# Shaping a minibinder for a Mycobacteriales helix-turn-helix regulator

A phenylalanine on a helix, with a leucine beside it and charged side chains nearby, marks the binding site on this target, a helix-turn-helix transcriptional regulator from Mycobacteriales. The binder is a helical miniprotein of 74 residues.

Target sequence: MQVRDGKQIRRWRMQRRYSQRELAFLVQRSQSTIHLIETGKLRQISEDLAVAIASRLDVPWADLFDAHEIEPVSAVAHGA

Starting binder: MTFAEEIAEAFRRHVADASGDEEREFYARIYLRASEEFVKDPSKSEEEKRQFARFVEYLRRELAEVRRRLRAAQ

In silico complex, binder last:
């Protein structure tokens, strides 16, 4: 899945009063992973992580993430 | 402040700010799940895992209690 806008994830996290460290704990990832998502440096993430983040923020996942198969960039290469 | 103490304080704050027992159940459930996974993780320090094991027992009691209240309200 692709992150639509990491700044929106940051805004929701702050609205829910989670620190980056706390959100990372709740989704079983490193704090650096949450930071990279929020700053736009990590845009491609697993479906499991996207669903977990959306669930902990209590936001529909489609508001935060795009499914990989609907990506606007050409799918000529089988991306990793 | 230890990481376990930081997480426990955050849990208590969310529960204190909760609007009702459905929201308290949500927080107890997600903190319990994450704390149980922390205890199982071999890469974590044994001291922190002991602290989280105590927190797991606390969260199990909290979750059971809030679920009891939710059932009684039906």
């Amino acid at each position: 899945m692709q992150v639509r806008d990491g700044k929106q994830i940051r805004r929701w996290r702050m609205q829910r009063r989670y620190s980056q460290r706390e959100l990372a704990f709740l989704v079983q990832r490193s704090q650096s992973t949450i930071h990279l998502i929020e700053t736009g440096k990590l845009r491609q993430i697993s479906e499991d992580l996207a669903v977990a983040i959306a669930s902990r923020l209590d936001v529909p996942w489609a508001d935060l993430f795009d499914a990989h198969e609907i990506e606007p960039v050409s799918a000529v290469a089988h991306g990793a | 402040m230890t990481f376990a103490e930081e997480i426990a304080e955050a849990f208590r704050r969310h529960v204190a700010d909760a609007s009702g027992d459905e929201e308290r159940e949500f927080y107890a459930r997600i903190y319990l799940r994450a704390s149980e996974e922390f205890v199982k993780d071999p890469s974590k320090s044994e001291e922190e895992k002991r602290q989280f094991a105590r927190f797991v027992e606390y969260l199990r009691r909290e979750l059971a209690e809030v679920r009891r209240r939710l059932r009684a309200a039906q």

Every structure here is predicted, and every change in binding is computed rather than measured. Each round mutates the working design, the best binder so far, and its mutations carry forward only where stated.

## The first helix

What does F3N do to the binder's Phe3, which rests against target Arg21 and Phe25? Predicted binding is greatly reduced. Asparagine only grazes Arg21, and is probably too small and polar to replace the ring.

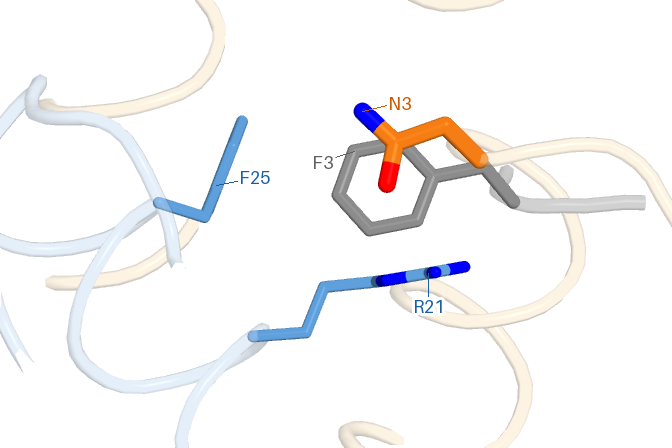
F3N beside target Arg21 and Phe25, with the old side chain gray, the new one orange and target residues blue. These views use one predicted model apiece and draw its polar contacts as dashes; a bond that most other predictions lack is treated as absent in the text.

How does H14I fare, where the histidine contacts target Arg17 and Tyr18 and hydrogen-bonds to Glu22? It scores far below the working design. Isoleucine merely brushes Tyr18, and binder Arg13 loses its salt bridge to Glu22, so that carboxylate may be left short of partners.

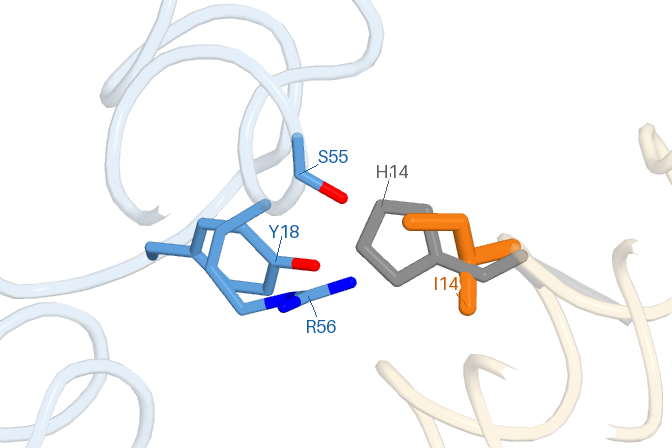
H14I with target Tyr18, Ser55 and Arg56, the old binder overlaid on the new pose.

What about H14Y at the same histidine? The calculation strongly disfavors it. Tyrosine hydrogen-bonds to the backbone of target Arg16, Arg17 and Tyr18, but neither it nor binder Tyr31 now bonds to target Glu22. The new bonds apparently cannot compensate.

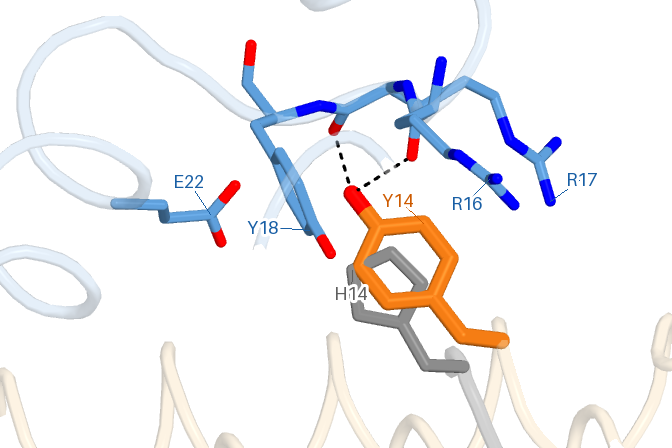
H14Y among target Arg16, Arg17, Tyr18 and Glu22.

## Around target Phe25 and Leu26

What follows from F52S, which removes a third-helix ring lying against target Phe25? It is computed to be favorable and joins the working design. Serine makes no lasting contact, but binder Phe3 gains target Gln28, binder Glu6 gains target Phe25, and binder Glu23 replaces Asp17 in pairing with target Arg17. Some packing on target Arg21 and Tyr18 is lost. The benefit may come from this rearrangement.

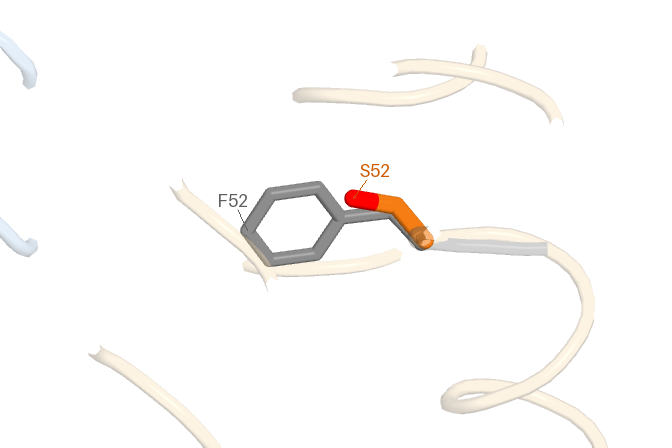
F52S, with the old binder overlaid on the new pose and no target residue close enough to draw.

Where does E6Q/R33W/A34Y lead? Binder Glu6 pairs with target Arg21 and touches Phe25, binder Arg33 bonds to the backbone of target Ser55, and binder Ala34 meets target Arg56. The variant scores far lower and cannot be placed reliably. Two bulky rings may crowd the second helix's face, though the lost charge pair could also matter.

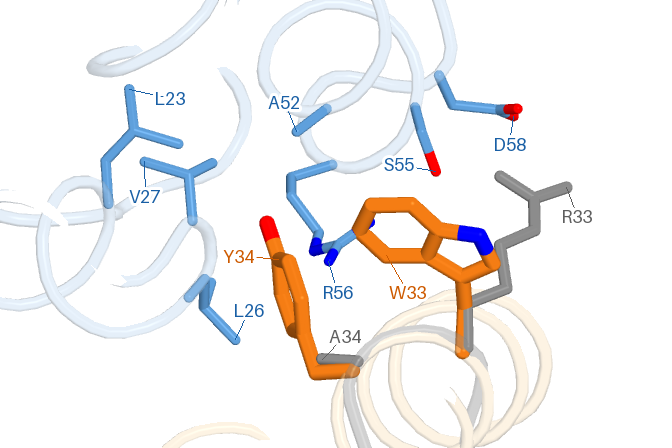
A34Y and R33W overlaid on the earlier pose, near target Leu26, Ser55 and Arg56.

And R13Y/R29Q/I30A? The two arginines form salt bridges with target Glu22 and Asp58 respectively, while the isoleucine lies against target Arg56 and Asp58. This set is expected to hurt badly, and its pose is uncertain. Lost charges, lost packing or both could be responsible.

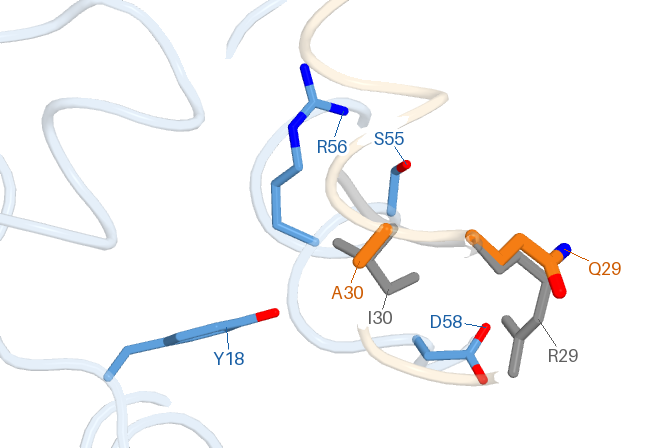
I30A and R29Q overlaid on the earlier pose, near target Tyr18, Arg56 and Asp58.

What does M1P/I7M/Y31F bring? Binder Met1 has no stable partner, Ile7 touches target Phe25, and binder Tyr31 contacts target Tyr18 and Leu26 while bonding to Glu22. Predicted binding is improved, and all three mutations are kept. Proline stays off the interface, the new methionine spans target Phe25 and Leu26, and phenylalanine retains only Leu26. Binder Phe3 and Phe38 leave target Gln28. The flexible methionine may cover the nonpolar patch better, but its contribution is not isolated.

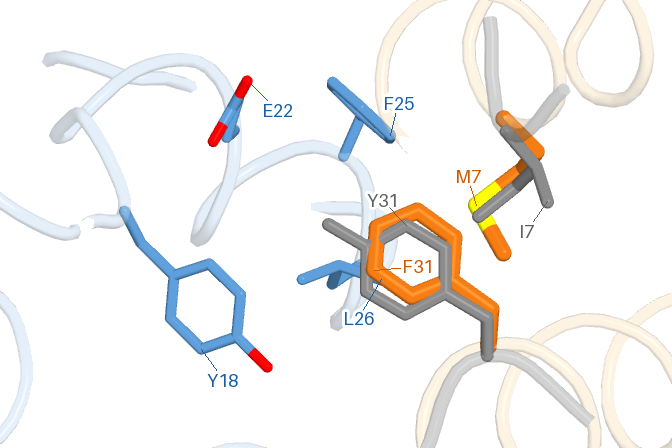
Y31F and I7M with target Tyr18, Glu22, Phe25 and Leu26.

## The charged rim

How does H14L do, with the histidine still touching target Arg17 and bonding to Glu22? It is computed to be highly unfavorable, and no dependable pose emerges. Leucine cannot hydrogen-bond to Glu22, a bond that isoleucine and tyrosine also lacked, which suggests a shared cause.

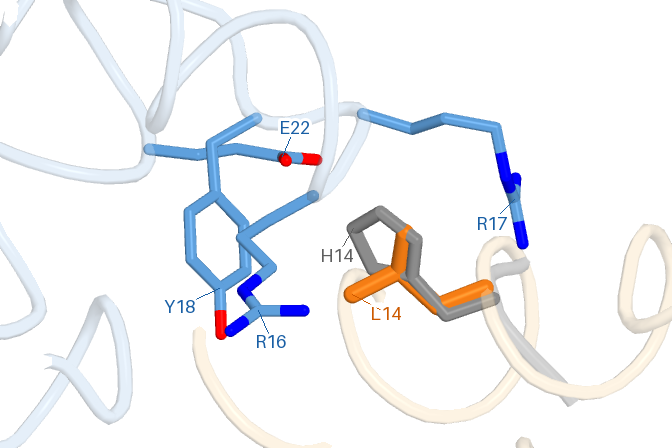
H14L overlaid on the earlier pose, near target Arg17, Tyr18 and Glu22.

What happens with E23R/S52F/E65A, where binder Glu23 pairs with target Arg17 and the other two lack steady contacts? The calculation favors it, and it becomes the working design. The pose shifts: binder Arg23 pairs with target Asp58, and the restored Phe52 meets target Phe25. Binder Phe3 regains target Arg21, and binder Met7 trades target Leu26 for Glu22. Since removing Phe52 was favorable earlier, its value may depend on context, or the other mutations may supply the gain.

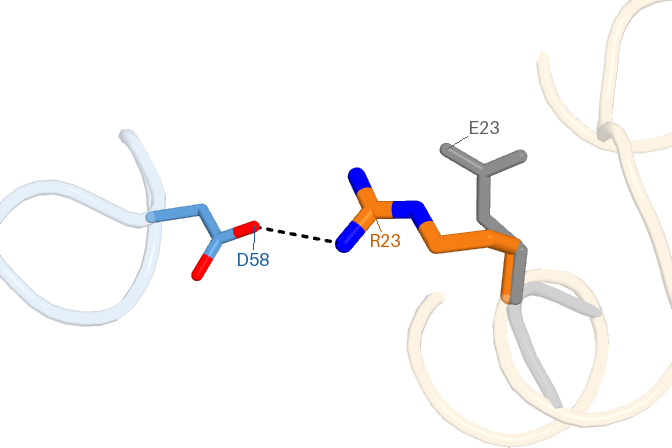
E23R with target Asp58, the old binder overlaid on the new pose.

What comes of R13F, replacing an arginine that bonds to the backbone of target Arg17 and pairs with Glu22? Predicted binding is essentially unchanged, and the arginine stays. The new ring leans on Arg17 while binder Phe31 gains contact with target Glu22, so packing may offset the lost polar bonds.

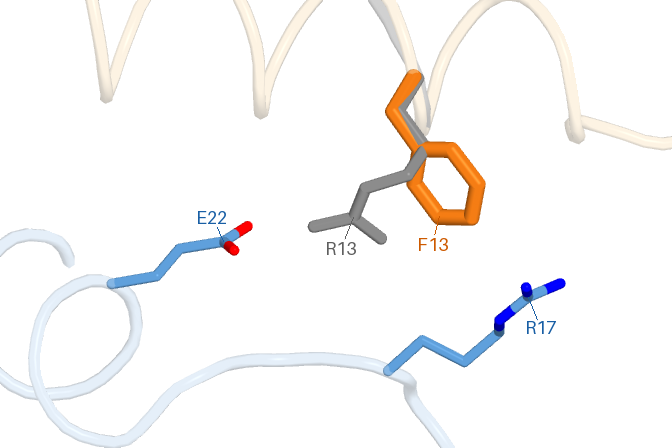
R13F beside target Arg17 and Glu22.

How does R23Q compare, given that arginine's salt bridge to target Asp58? It scores about level with the working design and is not adopted. Glutamine finds no regular partner, which suggests that this bridge adds little.

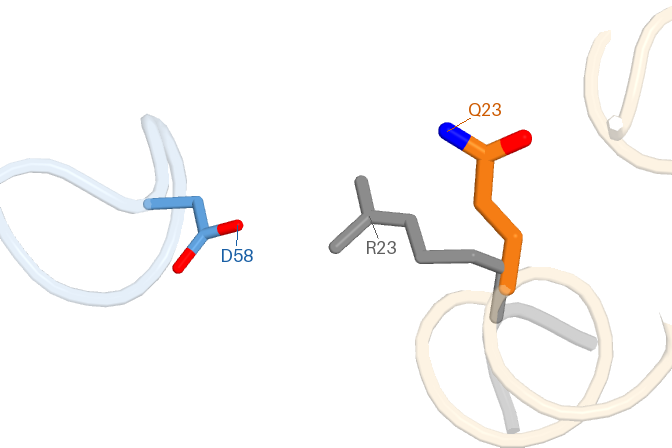
R23Q beside target Asp58.

## The face of the second helix

What is the effect of F26Q/R33D/A34M? Binder Phe26 rests on target Arg56, binder Arg33 sits near that same positive charge, and binder Ala34 meets target Phe25 and Leu26. Predicted binding is sharply reduced. Methionine keeps alanine's partners and adds target Gln28, but glutamine and aspartate engage nothing steadily, and binder His14 loses target Arg17. Reversing the charge yields no salt bridge, and losing the ring may be costly.

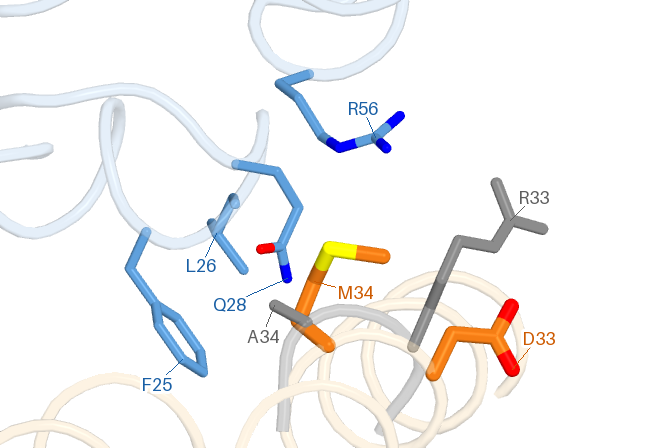
A34M and R33D with target Phe25, Leu26, Gln28 and Arg56.

How about F3L/I30L/E37I? The phenylalanine covers target Arg21 and Phe25, the isoleucine Leu26 and Arg56, and the glutamate Gln28. The combination is strongly disfavored by the calculation. Binder Ile37 still reaches Gln28, but Leu3 only skims its partners, Leu30 loses target Leu26, and binder Phe26 leaves target Arg56. Shape seems to matter here as well as hydrophobicity.

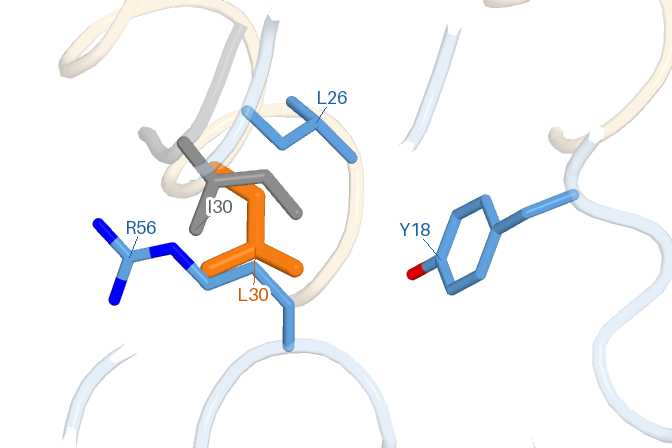
I30L with target Tyr18, Leu26 and Arg56.

What does R13M/R23Y/I30L do, changing that isoleucine along with the arginines paired with target Glu22 and Asp58? It scores far below the working design. Methionine and tyrosine make no persistent contacts, leucine again keeps only target Arg56, and binder Phe26 again disengages. Because each arginine tolerated a different replacement, suspicion falls on I30L, though it is never tested alone.

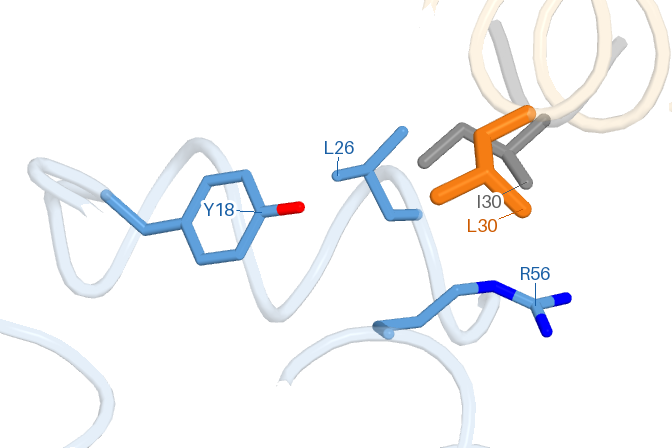
I30L in this variant, beside target Tyr18, Leu26 and Arg56.

What of M7H/A34K/E37R, where the methionine touches target Glu22 and Phe25, the alanine Phe25 and Leu26, and the glutamate Gln28? It is expected to hurt greatly. With no trustworthy pose, contacts cannot explain why, although lysine would plausibly suit the nonpolar patch poorly.

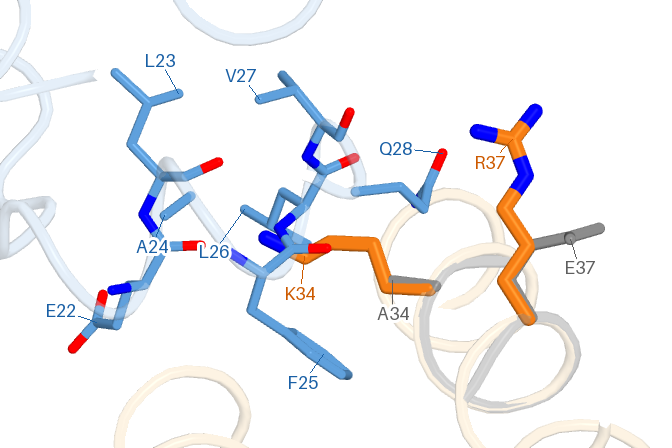
A34K and E37R overlaid on the earlier pose, near target Phe25, Leu26 and Gln28.

How does E6V/F26D/A34L turn out? The glutamate pairs with target Arg21, the phenylalanine lies on Arg56, and the alanine sits against Phe25 and Leu26. The set is computed to be very unfavorable, and the binder's placement is unresolved. Leucine may overfill alanine's space, but the lost salt bridge and ring are also candidates.

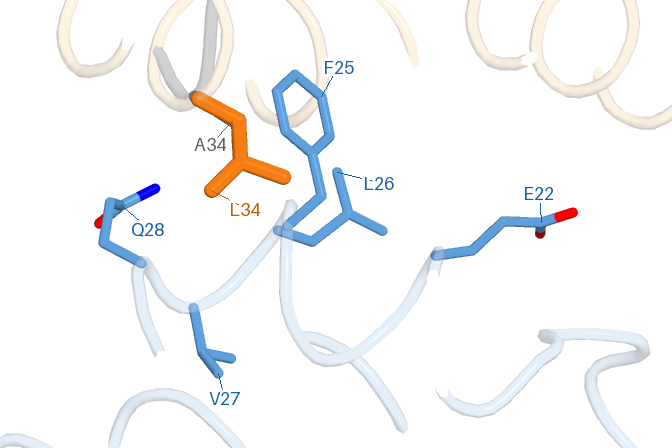
A34L overlaid on the earlier pose, near target Phe25, Leu26 and Gln28.

## The whole interface

The best design carries M1P/I7M/E23R/Y31F/E65A, with Phe52 removed and then restored. It scores far above the starting binder, and its interface is predicted with confidence.

Final binder: PTFAEEMAEAFRRHVADASGDERREFYARIFLRASEEFVKDPSKSEEEKRQFARFVEYLRRELAAVRRRLRAAQ

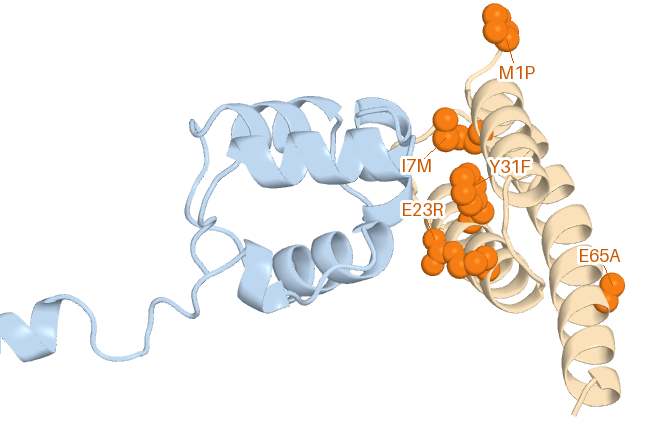
The final complex, with the target pale blue, the binder pale orange and side chains that differ from the start as orange spheres.

What does this target want from a binder? The predictions favor close nonpolar cover of target Phe25 and Leu26, supplied by binder Phe3, Met7, Ile30, Phe31, Ala34, Phe38 and Phe52. Single mutations argue most clearly for the ring at binder position 3 and for histidine at 14, which hydrogen-bonds to target Glu22. At the rim, binder Glu6 pairs with target Arg21 and binder Phe26 rests on target Arg56, while the salt bridges of binder Arg13 and Arg23 each appear replaceable.

The predictions disfavor asparagine at binder position 3 and isoleucine, leucine or tyrosine at 14. More tentatively, because these mutations come only in groups, they favor keeping Glu6, Phe26 and Ile30 and avoiding anything bulky in place of Ala34.